# A minibinder on the strands and loops of a VOC family protein

The starting design was a helical minibinder of 89 residues, set against the strands and adjoining loops of a VOC family protein from Bacteroidota.

Target sequence: MEKKNYQLGQFVWADYATEQAEALKEFYKEVAGWKEHPIAMKDDAGDYQDYAMLTADNEAAGGVCHRRGVNSKIPSQWIMYIYAPDVDERLEKVLALGGKFIHGSKGKDDKYSFVIVEDPAGAVFGIGRME

Starting binder: GRILTEEELEEKIREYAERMSDEELERLYDFLQAHPVGEGRPVLLAYQAQKFLEKLAEEDPEISPEHIGKMMFLLPDVVEEVMEAVRRR

The binder's helix 3 and the loop leading into it lay across the target's strands, with binder R41, P42, V43 and Y47 at the centre. Helices 2 and 4 both met K108 in a target loop. All structures and binding effects described here were predicted by computation, not measured.

## Helix 3 and its approach

The first design carried V43L/Q48Y. Binder V43 had rested on target A52, G63 and C65, its backbone hydrogen-bonded to D15, while binder Q48 only grazed target M130. As a result of these replacements, much of the predicted affinity was lost. No reliable pose emerged. Leucine may have been too long for the valine's site, though the tyrosine could also have been responsible.

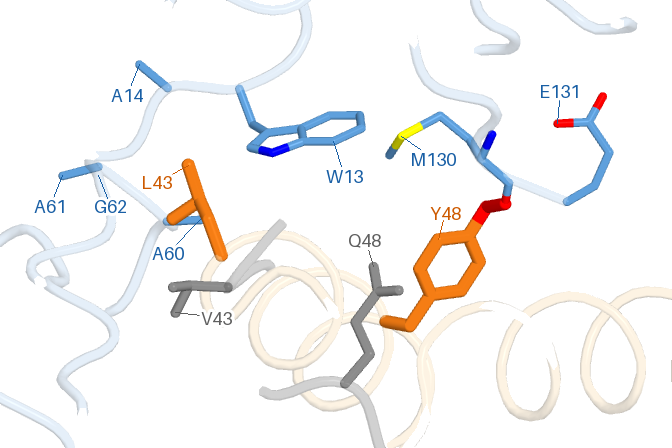
V43L/Q48Y near target W13, G62 and M130, with old side chains gray, new ones orange and target residues blue. These views use one predicted model apiece and draw its polar contacts as dashes; the discussion ignores those that don't recur across predictions.

Next came L44Y, at a leucine that lay against target W13. With it in place, the target was predicted to be engaged about as well as by the running best, which remained the starting design. The tyrosine kept W13 and added M130, but binder P42 left M130 and binder A34 lost its hydrogen bond to target R129. The gain and losses plausibly cancelled.

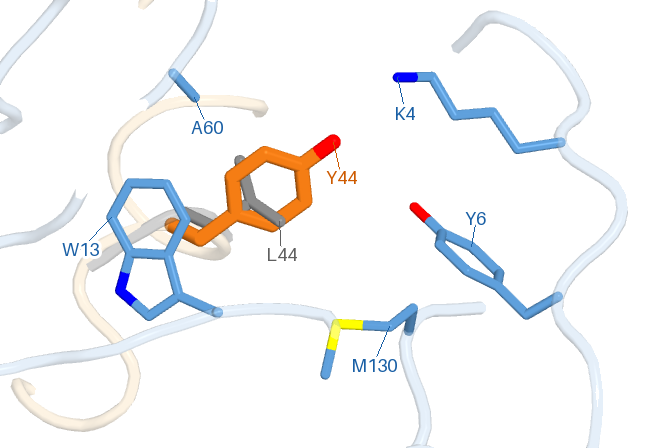
L44Y beside target W13, A60 and M130.

A34Y/V43D changed the helix 2 alanine whose backbone bonded to target R129, along with the valine over target A52, G63 and C65. The pair seemed to hurt modelled binding. Binder Y34 leaned on target D109 and R129. Binder D43 hydrogen-bonded to target N71 but sat close to the acidic D15 and D50, so charge repulsion was a likely cost, although it was not tested separately.

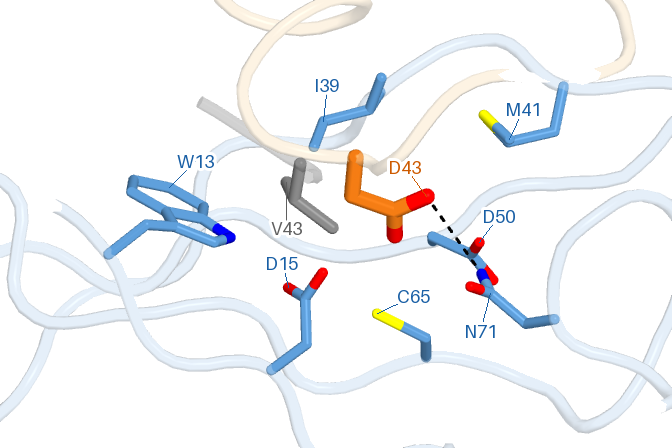
V43D among target D15, D50, C65 and N71.

In P42A/E54Q, the loop proline had nestled against target Y81, F114 and M130, and the helix 3 glutamate had hydrogen-bonded to target H37. This variant lost a great deal of predicted affinity and could not be placed with confidence. Proline both restrains the backbone and offers a nonpolar ring, so its removal may have loosened the entry to helix 3, with E54Q possibly contributing.

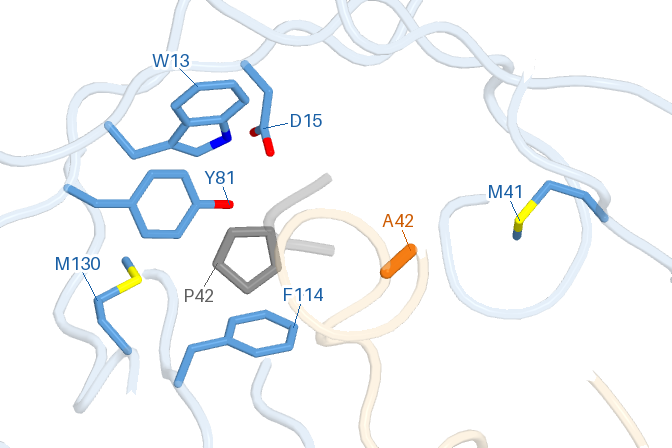
P42A, laid onto the earlier design's pose, near target Y81, F114 and M130.

E39D/P42E replaced the same proline and a loop glutamate that touched target V70 and hydrogen-bonded to S105. Computed affinity fell sharply as a result, again without a dependable pose. A carboxylate would probably suit the proline's hydrophobic site poorly, and the shorter aspartate might not reach S105.

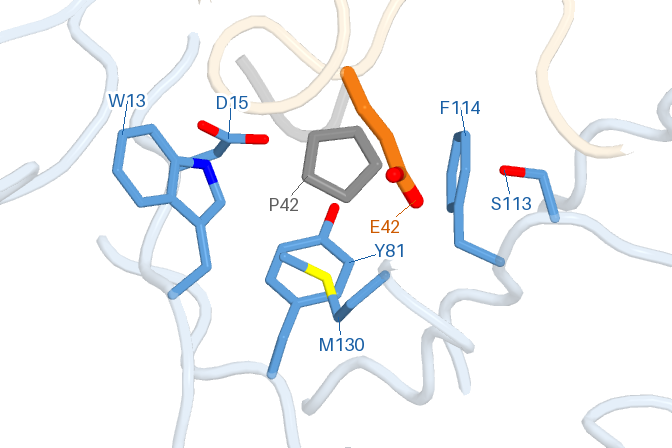
P42E beside target D15, Y81, F114 and M130.

## The outer contacts of helices 3 and 4

Q50A/D77W altered both helices. Binder Q50 had lain on target I39 and hydrogen-bonded to the backbone of P38 and A40, while binder D77 formed a salt bridge with target K108. With both replacements in place, predicted engagement was far worse than for the running best. No trustworthy pose was available to explain it, though exchanging a salt bridge for a bulky indole was one possible cause.

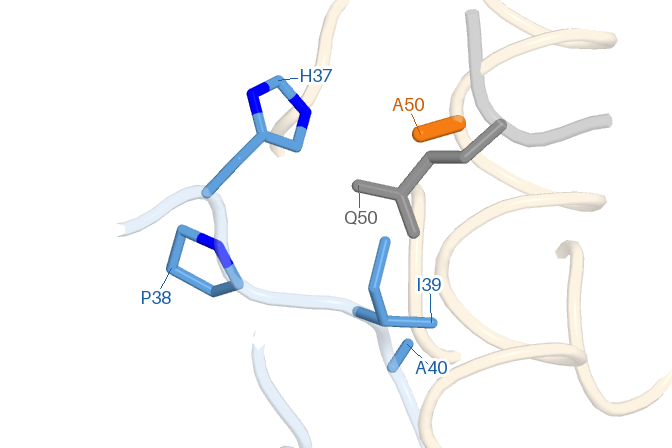
Q50A, overlaid on the earlier design's pose, by target P38, I39 and A40.

Q50N alone shortened that backbone-bonding glutamine by a methylene. It appeared to help predicted binding, and the design became the running best. The asparagine only brushed target H37, P38 and I39, and binder Y47 lost touch with I39. The contacts did not explain the gain, but they suggested that the glutamine's hydrogen bonds were dispensable.

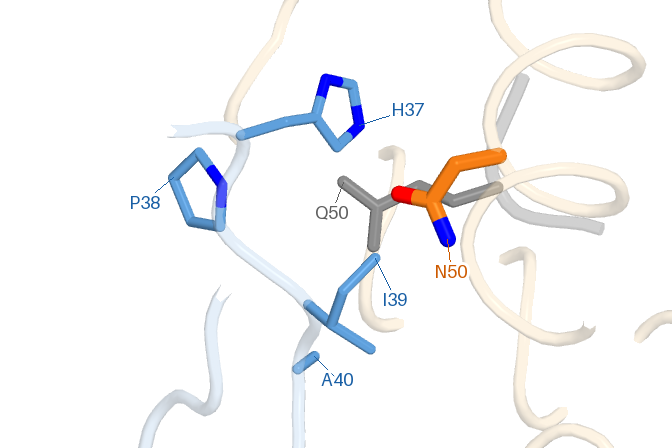
Q50N alongside target H37, P38, I39 and A40.

On that background, L44M/Q48R replaced the leucine on target W13 and a glutamine that skimmed target M1 and M130. The variant gained predicted affinity and was carried forward. Binder M44 kept W13 and reached target A52, A60 and G62, while binder R48 hydrogen-bonded to the backbone of target E2 and M130. Binder P42 slipped off target Y81. Methionine's flexibility and arginine's reach could each have helped, and neither was tried alone.

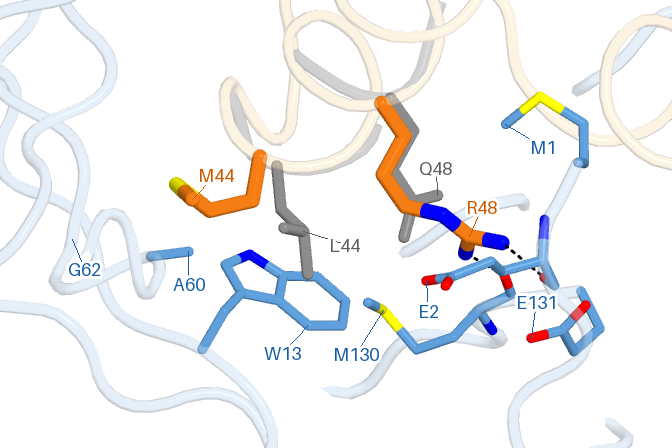
L44M/Q48R with target E2, W13, A60, G62 and M130.

## The strand surface around target H37

P36G/Y47L changed a loop proline in light contact with target S105, K106 and S113, and the tyrosine covering target H37, A52 and L54. The result was a large loss of predicted affinity. The glycine held no consistent contact, and the leucine kept H37 and A52 but missed L54. Reduced coverage, a floppier loop or both probably lay behind it.

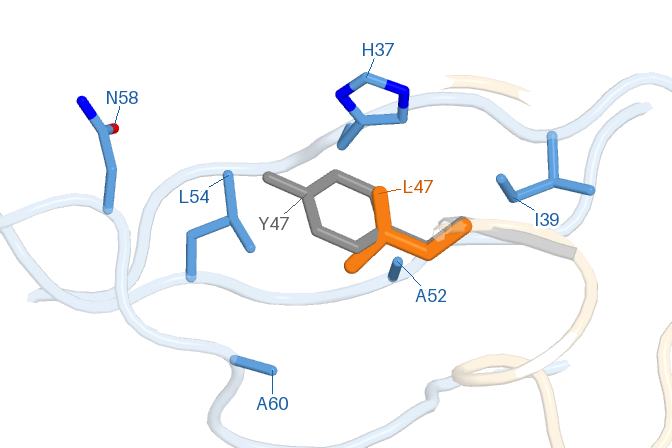
Y47L against target H37, A52 and L54.

Y47E/E54S replaced that tyrosine together with the glutamate bonded to target H37. With these in place, the modelled binder engaged the target far worse than the running best did. Binder E47 retained only target A52, and binder S54 scarcely reached H37. Gains elsewhere, including a hydrogen bond from binder N50 to H37, apparently could not make up for uncovering this largely nonpolar patch.

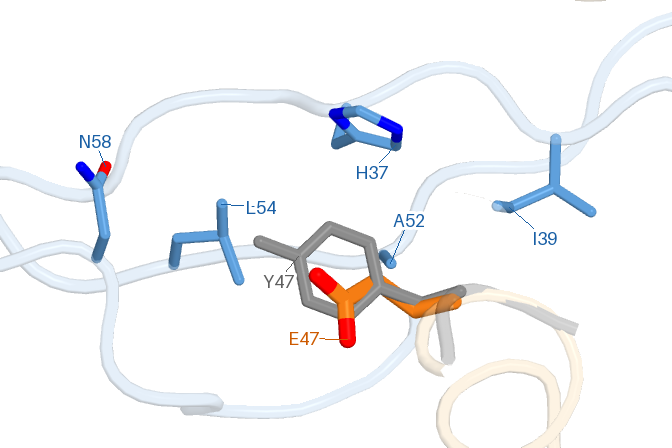
Y47E near target H37, I39, A52 and L54.

## The binder loop and its flanking helices

Q33R/R41M followed. Binder Q33, in helix 2, had touched target K108 and shared a backbone hydrogen bond with it. Binder R41 had formed a salt bridge with target D15, hydrogen-bonded to N71 and Y81, and lain against V70 and F114. The pair seemed to improve computed binding and became the running best.

Binder R33 kept the glutamine's contacts and added a hydrogen bond to the K108 backbone. Binder M41 settled among target D15, C65, N71, I74 and F114. Nearby, binder P36 gained contact with target K106, and binder E39 gained hydrogen bonds to target N71 and S105. Nonpolar filling may have suited the site better than a salt bridge that was costly to desolvate, but the credit could not be divided between the replacements.

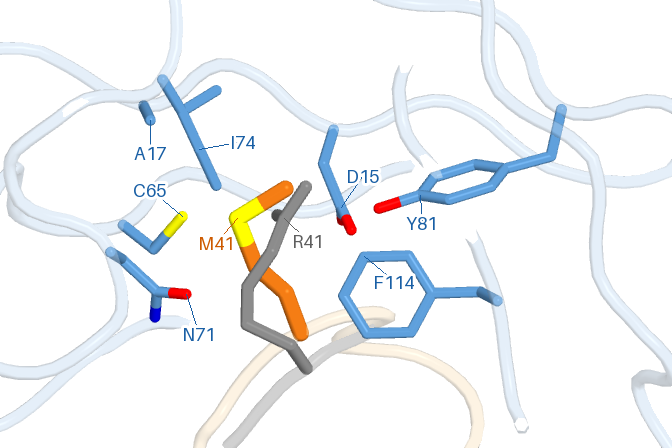
R41M among target D15, C65, N71, I74 and F114.

E54T was a single replacement of the glutamate that bonded to target H37. The variant lost predicted affinity. Threonine made no lasting contact, and although binder N50 took up a bond to H37, binder M72 and F73 in helix 4 came away from target I39 and A40. The glutamate's reach, and perhaps its charge, seemed to matter.

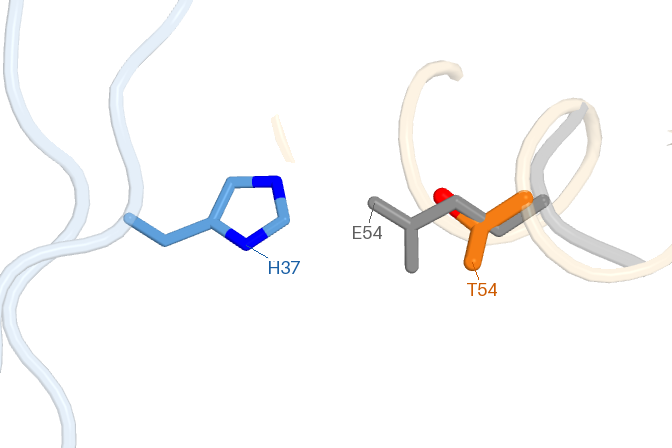
E54T opposite target H37.

G40F put a ring on a loop glycine that had only glanced off target M41, D50 and N71. Expected affinity dropped as a result. The phenylalanine found little to touch, while binder E39 lost its backbone bond to target N71 and binder M72 left target I39. Glycine probably allowed a loop shape that the larger residue disturbed.

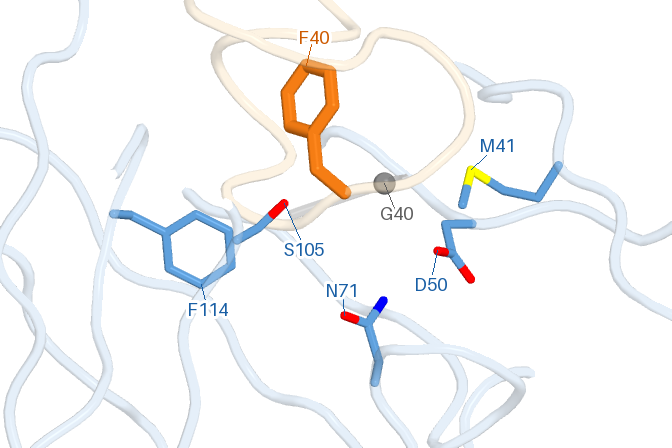
G40F near target M41, N71 and F114.

H35Q/E54T combined the replacement opposite target H37 with one at a loop histidine, which had contacted target S113 and R129 and hydrogen-bonded to S113 and the E131 backbone. With both present, the target was predicted to be held far less well than by the running best. Binder Q35 kept only the S113 hydrogen bond, and T54 again found no stable partner. Since E54T alone had cost less, losing the histidine's ring and its bond to E131 likely added to the damage.

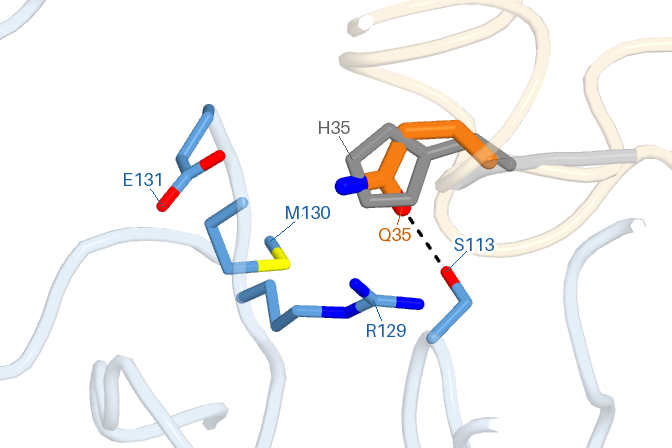
H35Q beside target S113, R129 and E131.

G38F/Y47N changed a loop glycine that grazed target M41, and the tyrosine now spanning target H37, A52, L54 and A60. This looked very harmful to predicted binding. Binder F38 lay on target A40 and M41, binder N47 touched only target I39 and A52, and binder E39 lost its hydrogen bonds to target N71 and S105. Asparagine was probably too small and polar for the patch, though a distorted loop may have shared the blame.

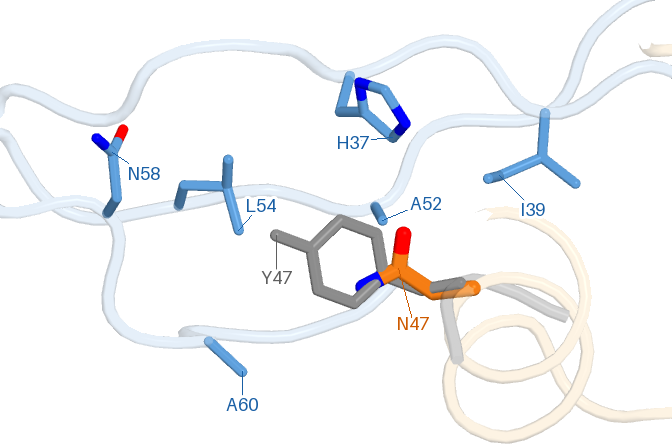
Y47N with target H37, I39, A52 and L54.

E39V replaced the loop glutamate that rested on target V70 and bonded to S105 and, through its own backbone, to N71. This variant gave up predicted affinity. Valine kept the backbone bond and touched target V70, S105 and F114, but its side chain could not hydrogen-bond to the serine. That polar link seemed worth more than the added packing.

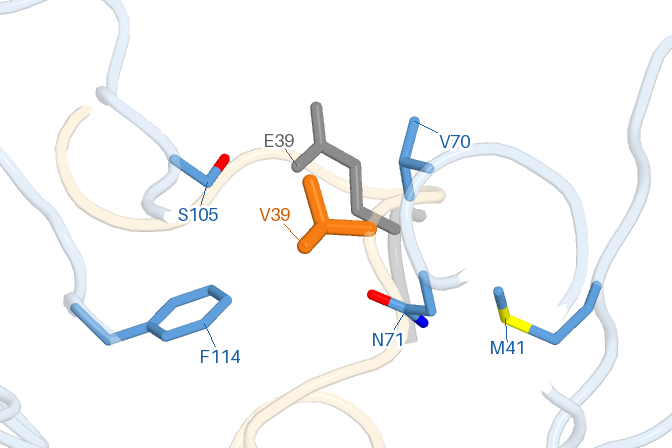
E39V among target V70, N71, S105 and F114.

## The whole interface

The best design overall carried Q33R/R41M/L44M/Q48R/Q50N. It was predicted to bind far better than the starting design, with a confidently modelled interface.

Final binder: GRILTEEELEEKIREYAERMSDEELERLYDFLRAHPVGEGMPVMLAYRANKFLEKLAEEDPEISPEHIGKMMFLLPDVVEEVMEAVRRR

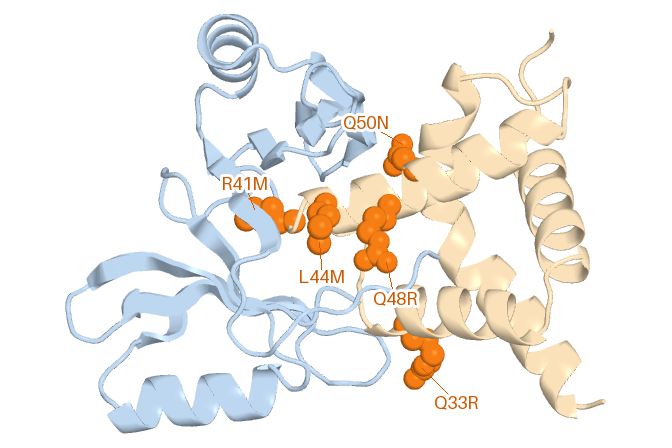
The final complex, with the target pale blue, the binder pale orange and side chains that differ from the start as orange spheres.

The predictions favored a mostly nonpolar centre on the binder: methionine at 41 against target C65, I74 and F114, proline at 42 on Y81, F114 and M130, and a compact valine at 43 over A52 and G63. Position 44 accepted several sizeable hydrophobic side chains on target W13, while 47 did best as a broad aromatic across target H37, A52 and L54. The preferences at 41, 42, 43 and 47 all rested on paired replacements.

Around that centre, they favored polar binder residues with enough reach: H35 to target S113 and E131, E39 to target S105, and E54 to target H37. Arginines at 33 and 48, each introduced alongside a methionine, bonded to the target's backbone, and binder D77 and E80 remained paired with target K108. Glycine was preferred at 40 and asparagine at 50, despite their sparse contacts.

The predictions argued against acids at binder 42 or 43, smaller residues at 47, bulk at 40, and shortening the hydrogen-bonding glutamates at 39 and 54.